Biochemist: The target is a bacterial Ada DNA repair metal-binding domain-containing protein, with this sequence: MNVQTKPPRQNRMAPTGEIMSHPARGQLMGNRGCLHDDNGRLRQARWKTKAWISCQLEFRGRRRRIMSPRSYTELFFLDEATALAAGHRPCCECRREAAMAFRHAWQKGVAEVARMSEIDATLHTARIVPHTRRQRRISADIRDLPAGAFILHDGQPHLVRTGCVLPWSPDGYGMPTARPRIPVTVLTPAPILKTLAAGYRPEMAGAFA

The starting minibinder is: MRRSREERELIRIIYYFYRKYYSNDGNFPPFTPEEAKEIRLASRLLKELGMTFKAFFDKYEDIFEELLRRQ

Predicted starting complex, target first:
């Protein structure tokens, strides 16, 4: 009945770092500070803090008005793998168990000292091209990538799975396809790749995730 | 209403990969040429039906779950 009453806000985050409008909300939310004006329209900045988090859609039974003036800009992610590719890590409050598992895997794969402020600083260096708003991208052989990583393939984000890749869209993944046999552009930041390889298991949407 | 020929074919293809995924602990071995052909066919059928994979899977989820349970 009410599906078409409001156009979707520009607050759906892709693994590329692009913020788009889409009816689908996904499974997680997060923020990077206030990125919108008093009318809920995105400004040029793509972060206002180095703590980029992913949170449950609802915490302590509370929902708040989306993109209220002078409030954090709520961003939505299809799933945790999407949030990780965009540089967001689990919130220590509403996703405490995930945050501890992430920290533990980070300690194994990245650095023994793993206070969240140090994780956030390392991620920021790794996820952003200095002096730009652009997400840092690297090239790798897909055989070196853990499941849960995102690559850019045929102009579209793809989730890496053992034996295949899944094309991403804001409302879910498509049919599996063969893994590329050439070096790929990697969207997921390098420290997060190491964390995944060390055993962190992100939440992933859909039948093949 | 009865399922179309296109829908039945798509169900067959998707169930094949769904079962293989579950039988292999959520992993896929490298696709054979025949599997790659079936994936391309499924993608074309979804486009012809005007549906995303998610929409199609959700519509027939009960069927996939029942077929998997019989394994």
């Amino acid at each position: 009945m009410n599906v078409q009453t409001k156009p979707p806000r520009q607050n759906r985050m892709a693994p590329t770092g692009e913020i788009m409008s889409h009816p689908a909300r996904g499974q997680l939310m997060g923020n990077r500070g206030c990125l919108h004006d008093d009318n809920g329209r995105l400004r040029q900045a793509r972060w206002k803090t180095k703590a980029w988090i992913s949170c449950q859609l609802e915490f302590r039974g509370r929902r708040r008005r989306i993109m209220s003036p002078r409030s954090y800009t709520e961003l939505f992610f299809l799933d945790e793998a999407t949030a990780l590719a965009a540089g967001h890590r689990p919130c220590c409050e509403c996703r405490r168990e995930a945050a501890m598992a992430f920290r533990h895997a980070w300690q194994k794969g990245v650095a023994e000292v793993a206070r969240m402020s140090e994780i956030d600083a390392t991620l920021h260096t790794a996820r952003i091209v200095p002096h730009t708003r652009r997400q840092r991208r690297i090239s790798a052989d897909i055989r070196d990538l853990p499941a849960g990583a995102f690559i850019l393939h045929d102009g579209q984000p793809h989730l890496v799975r053992t034996g295949c890749v899944l094309p991403w869209s804001p409302d879910g993944y498509g049919m599996p396809t063969a893994r590329p046999r050439i070096p790929v552009t990697v969207l997921t930041p390098a420290p997060i790749l190491k964390t995944l390889a060390a055993g962190y298991r992100p939440e992933m949407a859909g039948a093949f995730a | 209403m009865r399922r179309s020929r296109e829908e039945r074919e798509l169900i067959r293809i998707i169930y094949y990969f769904y079962r293989k995924y579950y039988s292999n602990d959520g992993n896929f071995p490298p696709f054979t040429p025949e599997e790659a052909k079936e994936i391309r066919l499924a993608s074309r059928l979804l486009k012809e039906l005007g549906m995303t994979f998610k929409a199609f899977f959700d519509k027939y989820e009960d069927i996939f779950e029942e077929l998997l349970r019989r394994q």

Structural biologist: Every structure and binding effect we discuss is a computed prediction, and none is measured.

Biochemist: Binder Phe28 makes a backbone hydrogen bond with target Thr162 and lies against Gly163, Cys164, Pro176 and Phe208. Binder Pro29 grazes target Gly163, while binder Phe53 covers target Gly174, Met175, Ala207 and Phe208. Does Phe28Tyr/Pro29Asp/Phe53Asn disrupt association?

Structural biologist: Yes, predicted association is severely disrupted, and no reliable pose emerges. Putting polar asparagine on a nonpolar patch is a plausible cause, but the three substitutions can't be separated.

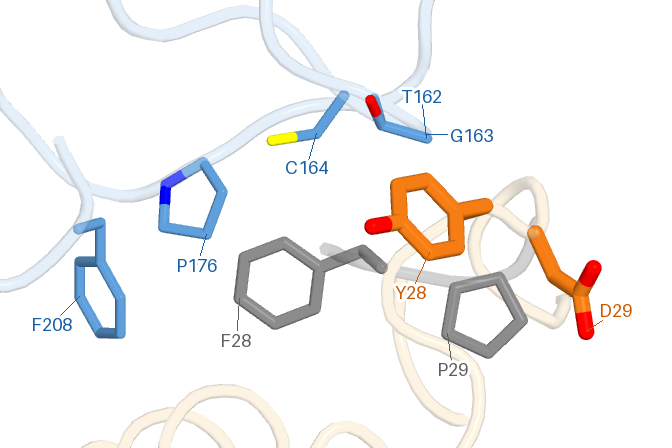
Phe28Tyr/Pro29Asp is overlaid on the earlier pose near target Thr162, Cys164, Pro176 and Phe208, with old side chains gray, new ones orange and target residues blue. The close-ups each come from a single predicted structure, whose polar contacts are dashed; the text goes by what most predictions agree on, which may be fewer bonds.

Biochemist: Binder Tyr21 rests on target Phe208 and hydrogen-bonds to Arg161 and the backbone of Phe208 and Ala209. What's the verdict on Tyr21Phe?

Structural biologist: Neutral. Predicted binding is about the same, so the starting design remains the incumbent. The hydrogen bonds go but the ring stays on Phe208, suggesting the hydroxyl adds little.

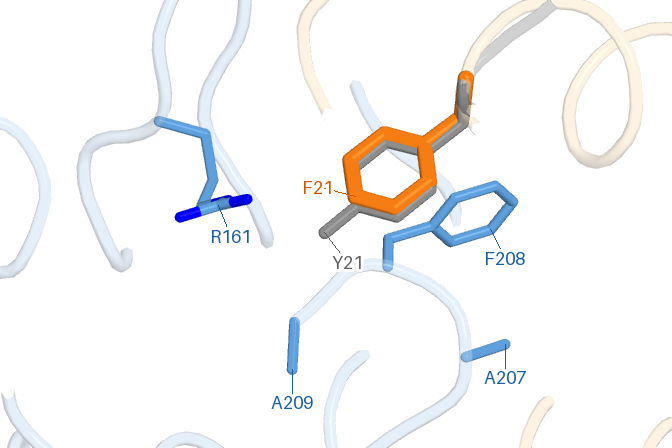
Tyr21Phe is shown beside target Arg161, Phe208 and Ala209.

Biochemist: Phe57, in the binder's third helix, touches target Ala207. Does Phe57Pro sacrifice binding strength?

Structural biologist: Yes, a great deal of predicted strength is lost, and the binder's placement becomes uncertain. Proline lacks the amide hydrogen a helix relies on, so it may distort this one besides removing the aromatic contact.

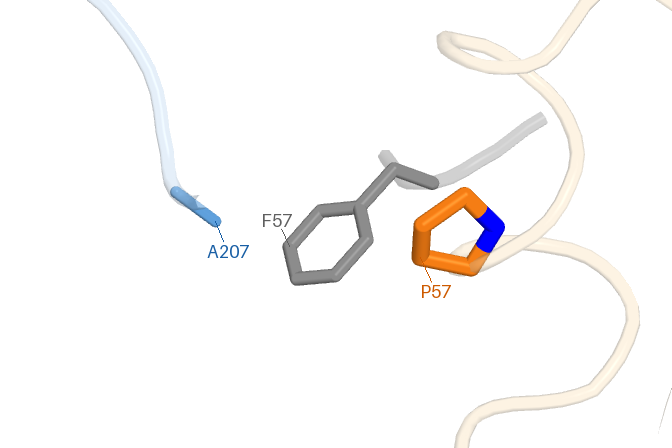
Phe57Pro is shown beside target Ala207.

Biochemist: Would Phe28Ala, removing the loop's ring from target Cys164, Pro176 and Phe208, make the binder better?

Structural biologist: Probably not; it looks far worse, with no dependable pose predicted. Alanine could still make the backbone hydrogen bond, so I infer that the ring anchors this loop.

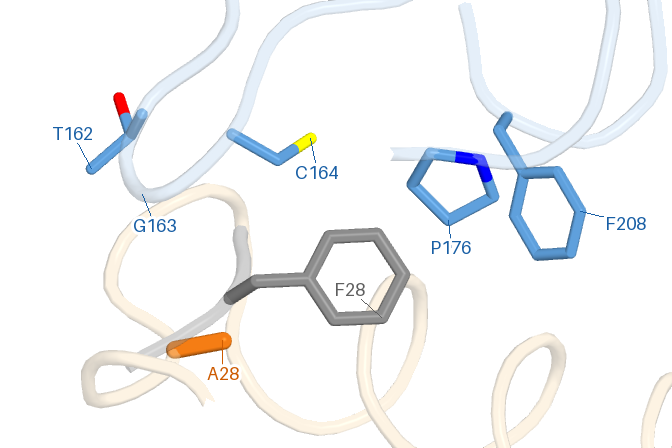
Phe28Ala is overlaid on the earlier pose near target Thr162, Cys164, Pro176 and Phe208.

Biochemist: Binder Phe53 spans target Gly174, Met175, Ala207 and Phe208, sharing Ala207 with binder Phe57. Does Phe53Trp/Phe57Met disrupt association?

Structural biologist: No, modelled association is essentially unaffected, and the incumbent stays. Tryptophan trades target Ala207 for Pro176, and methionine meets Phe208, while binder Tyr21 loses its bond to target Arg161. Both replacements are large and hydrophobic, which may explain the tolerance.

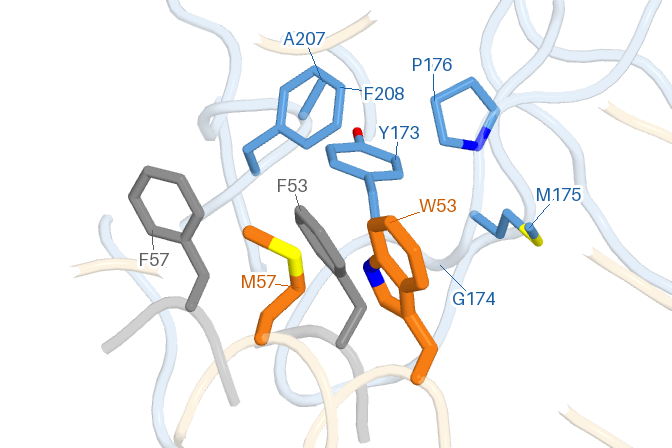
Phe53Trp/Phe57Met is shown with target Gly174, Met175, Pro176, Ala207 and Phe208.

Biochemist: In the binder, Tyr18 contacts target Ala207 and Phe208, Ile39 meets target Pro176, and Thr52 brushes target Asp171. What's the verdict on Tyr18Lys/Ile39Phe/Thr52Met?

Structural biologist: Unfavourable, with much weaker predicted binding and no trustworthy pose. Lysine brings charge to a nonpolar surface and phenylalanine might crowd Pro176, but both explanations are conjecture.

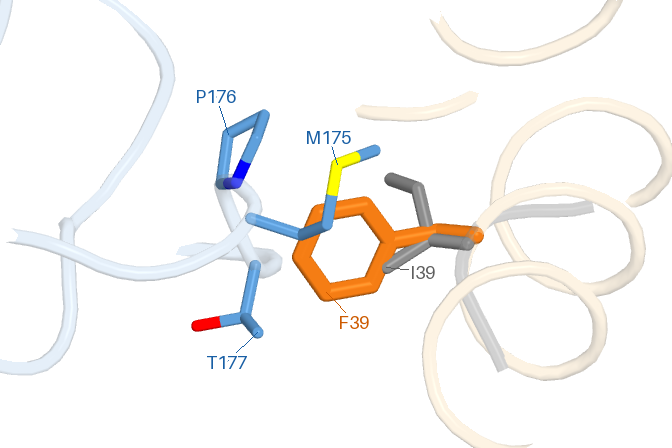
Ile39Phe is overlaid on the earlier pose near target Met175, Pro176 and Thr177.

Biochemist: Phe17, in the binder's first helix, leans on target Phe208, whereas Ala36 in the second has no persistent contact. Does Phe17Val/Ala36Trp sacrifice binding strength?

Structural biologist: No, predicted strength improves, and this variant becomes the incumbent. Valine touches target Pro176 and Phe208, and tryptophan spreads over Cys164, Pro176, Thr177 and Ala178. Binder Phe28 also reaches target Leu166. The broad indole probably buries more surface, though neither substitution is tested alone.

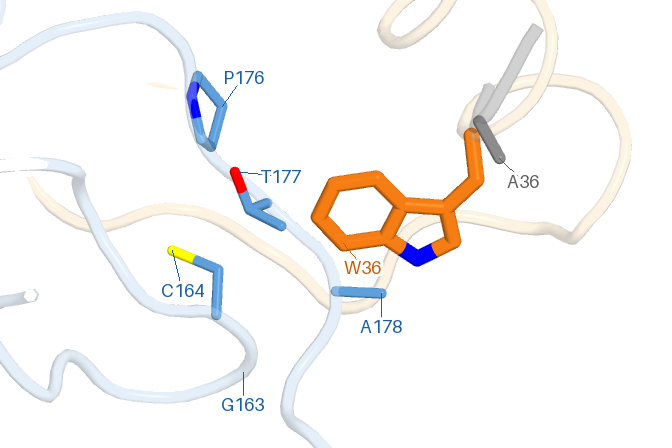
Ala36Trp is shown with target Cys164, Pro176, Thr177 and Ala178.

Biochemist: Pro30, in the binder's loop, makes no lasting contact. Would Pro30Glu make the binder better?

Structural biologist: Probably, yes. Predicted binding improves, and Glu30 is carried forward. It only skims target Gly163, but contacts shift nearby: binder Tyr21 regains hydrogen bonds to target Arg161 and Phe208, while binder Gly26 loses its bond to Arg161. Removing proline may let the loop settle differently.

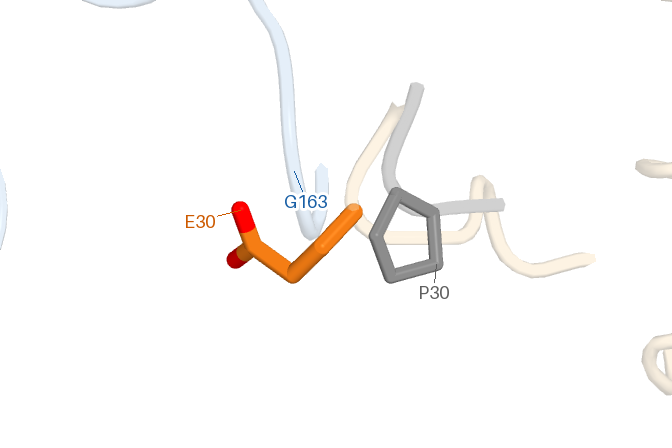
Pro30Glu is shown near target Gly163.

Biochemist: On the binder, Ile14 sits on target Met175, Gly26 grazes target Arg161, and Phe57 meets target Ala207. Does Ile14Ala/Gly26Gln/Phe57Tyr disrupt association?

Structural biologist: Yes, predicted association is badly disrupted. Neither alanine nor glutamine holds a contact, and the new tyrosine shifts to target Phe208, from which binder Tyr21 disengages. Lost hydrophobic bulk at 14 or lost glycine flexibility at 26 could contribute.

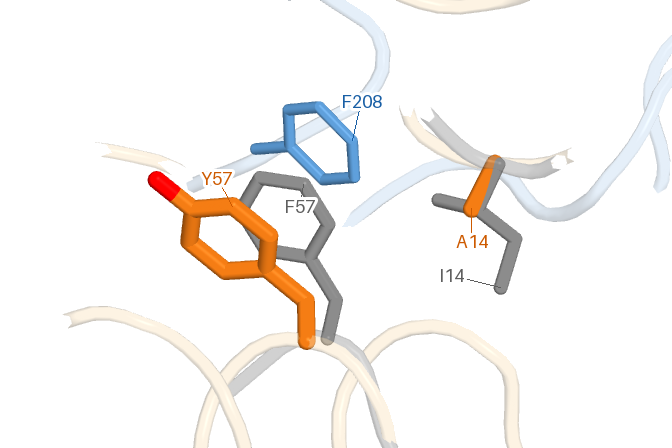
Phe57Tyr and Ile14Ala are shown with target Phe208, with the old binder overlaid on the new pose.

Biochemist: Binder Tyr18 now contacts target Ala207, while binder Asn27 and Glu30 brush target Thr162 and Gly163, respectively. What's the verdict on Tyr18Trp/Asn27His/Glu30Asp?

Structural biologist: Unfavourable, with far weaker computed binding. Tryptophan moves to target Phe208, histidine has no stable partner, and aspartate still skims Gly163. These modest changes don't explain so large a loss.

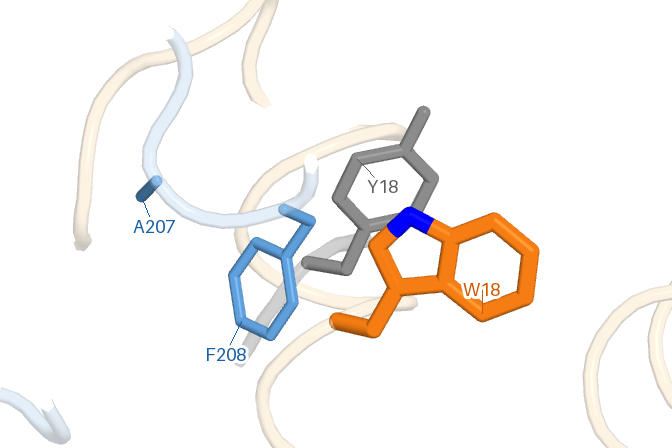
Tyr18Trp is shown beside target Ala207 and Phe208.

Biochemist: Binder Phe28 now nestles among target Arg161, Cys164, Leu166, Pro176 and Phe208. Binder Ser43 grazes target Met175, and binder Phe53 bridges target Gly174, Met175, Ala207 and Phe208. Does Phe28Pro/Ser43Lys/Phe53Leu sacrifice binding strength?

Structural biologist: Yes, predicted strength falls sharply. Proline merely brushes target Thr162, and leucine keeps only Gly174 and Met175. Lysine lies along Met175 and hydrogen-bonds to target Thr177 and the Pro176 backbone, but that apparently can't offset losing both aromatic rings.

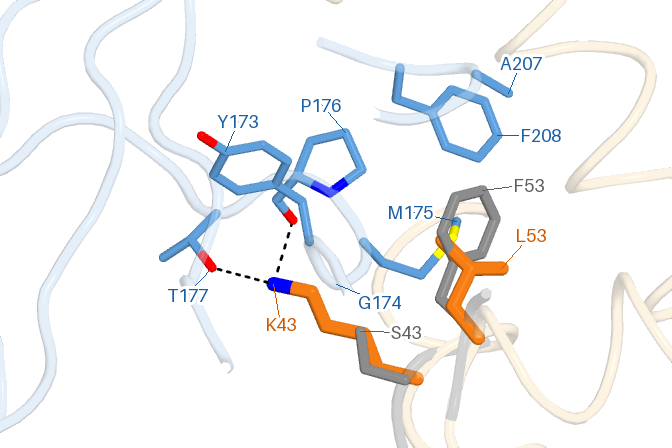
Phe53Leu/Ser43Lys is shown with target Gly174, Met175, Pro176, Thr177 and Phe208.

Biochemist: Binder Val17 touches target Phe208, and binder Lys54 lies against target Asp171. Would Val17Phe/Lys54Gln make the binder better?

Structural biologist: Probably not; the prediction looks worse. The restored phenylalanine hardly reaches Phe208, and glutamine shifts to target Gly172. Binder Ile14 loses target Met175, and binder Trp36 loses target Cys164. Bulk at 17 may displace its neighbours, and glutamine gives up a possible charge attraction to Asp171.

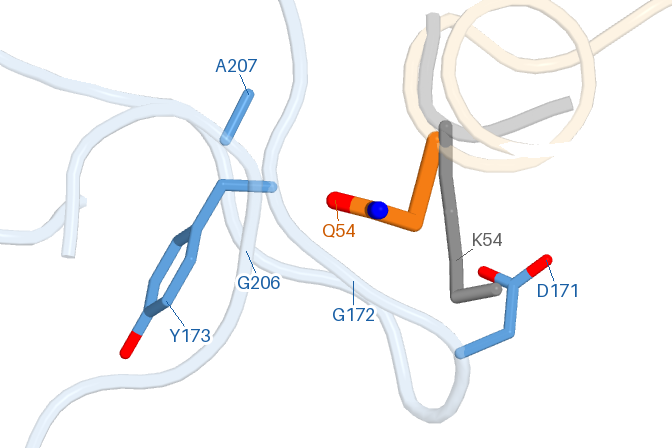
Lys54Gln is shown near target Asp171, Gly172 and Tyr173.

Biochemist: Binder Pro33 in the second helix, Leu67 in the third and the terminal Gln71 all lack regular target contacts. Does Pro33Gly/Leu67Arg/Gln71Asp disrupt association?

Structural biologist: No, predicted association is promoted, and all three enter the incumbent. None engages the target, but binder Tyr18 regains target Phe208, and binder Tyr22 hydrogen-bonds to the backbone of target Ala207. The effect seems indirect, and the contacts don't reveal which substitution is responsible.

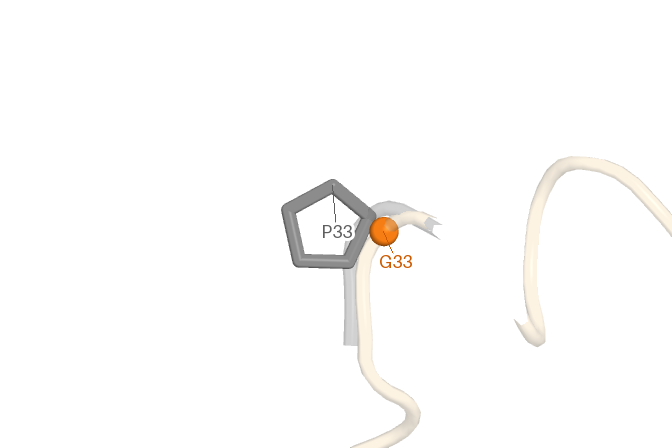
Pro33Gly is shown with no target residue close enough to draw.

Biochemist: In this incumbent, Tyr21 lies against target Arg161 and Phe208, hydrogen-bonding to Arg161 and the backbone of Phe208 and Ala209. What's the verdict on Tyr21Phe here?

Structural biologist: Neutral. Expected binding is about unchanged, and tyrosine stays. Phenylalanine keeps the ring contacts without the hydrogen bonds. Those bonds may only just repay the cost of taking the hydroxyl out of water.

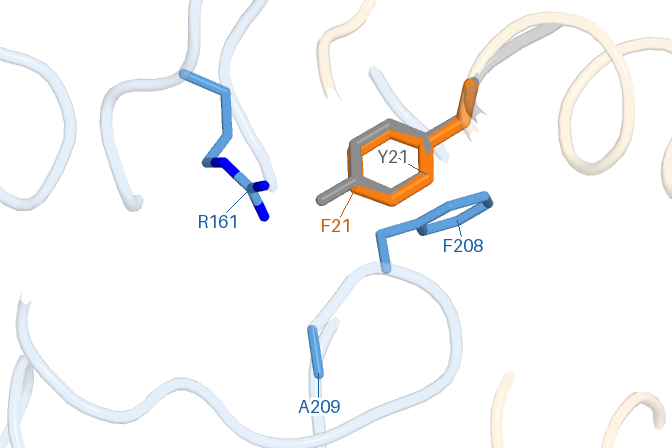
Tyr21Phe is shown with target Arg161, Phe208 and Ala209.

Biochemist: Binder Tyr18 rests on target Phe208, and binder Ala42 just reaches target Met175. Does Tyr18Ile/Ala42Val sacrifice binding strength?

Structural biologist: Yes, modelled strength is sacrificed. Isoleucine keeps Phe208 and valine presses on Met175, but binder Tyr21 loses target Arg161 and its bond to the Phe208 backbone. Both new side chains branch close to the backbone, which may fit these helices less well.

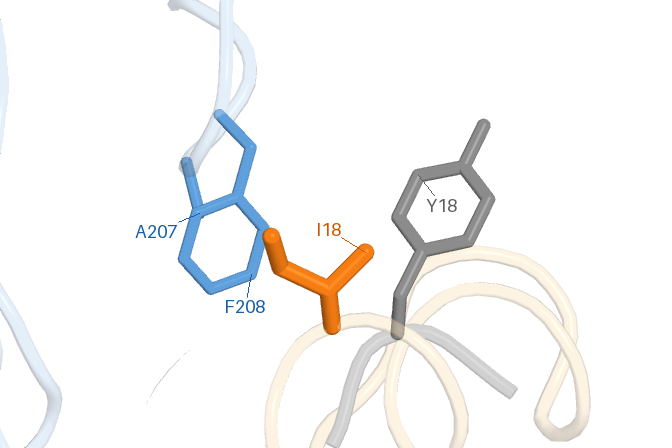
Tyr18Ile is shown beside target Ala207 and Phe208.

Biochemist: In the binder, Phe28 occupies its site between target Arg161, Cys164, Leu166, Pro176 and Phe208, Ser43 skims target Met175, and Phe57 touches target Ala207. Would Phe28Met/Ser43Ala/Phe57Trp make the binder better?

Structural biologist: Probably not; predicted binding looks far worse. Methionine keeps that site except for Leu166, alanine still skims Met175, and tryptophan retains Ala207. Binder Tyr21 loses target Arg161, and binder Tyr22 its bond to Ala207. A flexible chain may fill the site less well than a ring, or tryptophan may push the first helix aside.

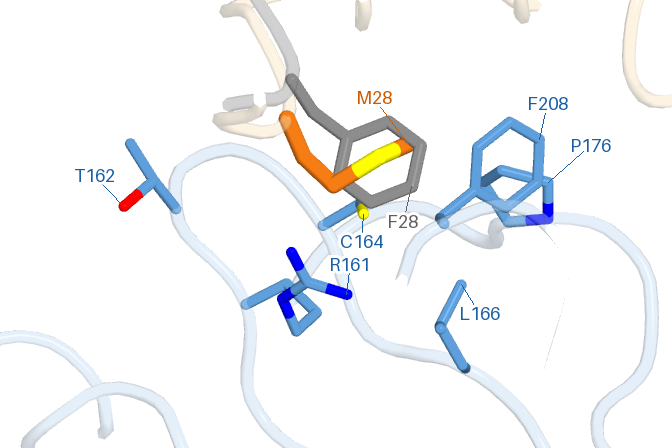
Phe28Met is shown among target Arg161, Cys164, Leu166, Pro176 and Phe208.

Biochemist: Binder Tyr22 bonds to the backbone of target Ala207, binder Ile39 brushes target Met175 and Pro176, and binder Phe53 covers target Gly174, Met175, Ala207 and Phe208. Does Tyr22Leu/Ile39Ala/Phe53Ala disrupt association?

Structural biologist: Yes, computed association is weakened. On the binder, Leu22 holds no contact, Ala39 remains peripheral, and Ala53 keeps only target Gly174 and Phe208. Binder Tyr21 also lets go of target Arg161. Reduced nonpolar coverage and the lost hydrogen bonds could both matter.

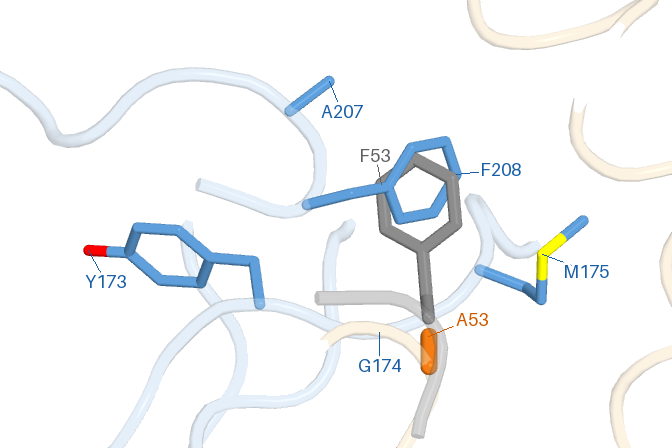
Phe53Ala is shown with target Gly174, Met175, Ala207 and Phe208.

Biochemist: Binder Val17 meets target Phe208, and binder Phe57 meets target Ala207. What's the verdict on Val17Leu/Phe57Ile?

Structural biologist: Unfavourable, with much weaker predicted binding. Leucine only grazes target Met175 and Phe208, and isoleucine scarcely reaches Ala207. Binder Phe53 loses Ala207, and binder Tyr21 loses target Arg161. Both substitutions stay hydrophobic, so shape is the likelier problem.

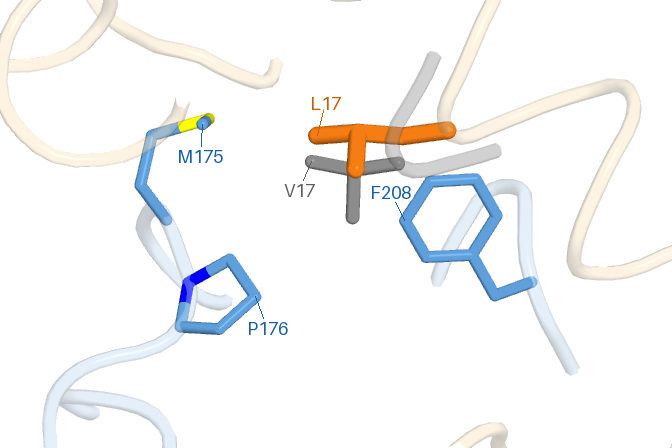
Val17Leu is shown near target Met175, Pro176 and Phe208.

Biochemist: Which design comes out best overall?

Structural biologist: The one carrying Phe17Val/Pro30Glu/Pro33Gly/Ala36Trp/Leu67Arg/Gln71Asp. It has a confidently modelled interface and is predicted to bind far better than the start. Its sequence is: MRRSREERELIRIIYYVYRKYYSNDGNFPEFTGEEWKEIRLASRLLKELGMTFKAFFDKYEDIFEERLRRD

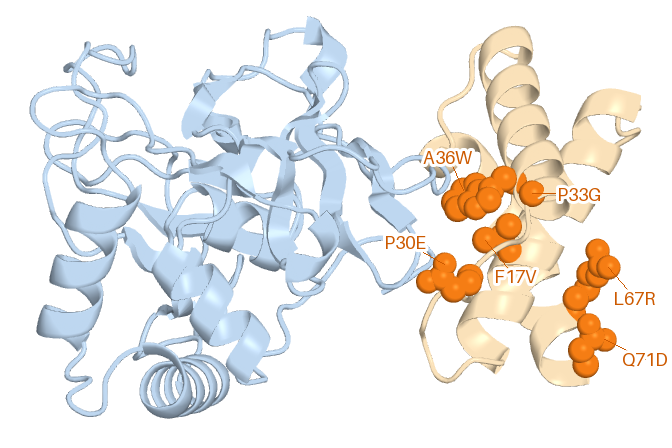
The whole final complex is shown with the target pale blue, the binder pale orange and side chains that differ from the start as orange spheres.

Biochemist: So what does this target want from a binder?

Structural biologist: The predictions favour closely fitted hydrophobic side chains around target Cys164, Met175, Pro176, Ala207 and Phe208. The clearest anchor is binder Phe28: alanine alone is very damaging there, and every combination that replaces it fares badly. They also favour tryptophan at binder position 36, covering target Cys164 and Pro176 through Ala178, paired with compact valine at binder position 17.

On the binder's third helix, they favour large nonpolar residues at 53 and 57, with two phenylalanines about equal to tryptophan plus methionine. Position 21 keeps a ring against target Phe208, but its hydroxyl appears optional. Binder Ile14, Tyr18, Tyr22 and Lys54 look worth retaining, though they change only in combinations. Glutamate at 30 and the grouped substitutions at 33, 67 and 71 suggest that positions with little or no contact can help too.

The predictions argue against proline at 57 and, less directly, against small or polar residues at 53 and more bulk at 17. They also caution against treating hydrophobic residues as interchangeable, since a variant can keep most of its contacts and still fare far worse.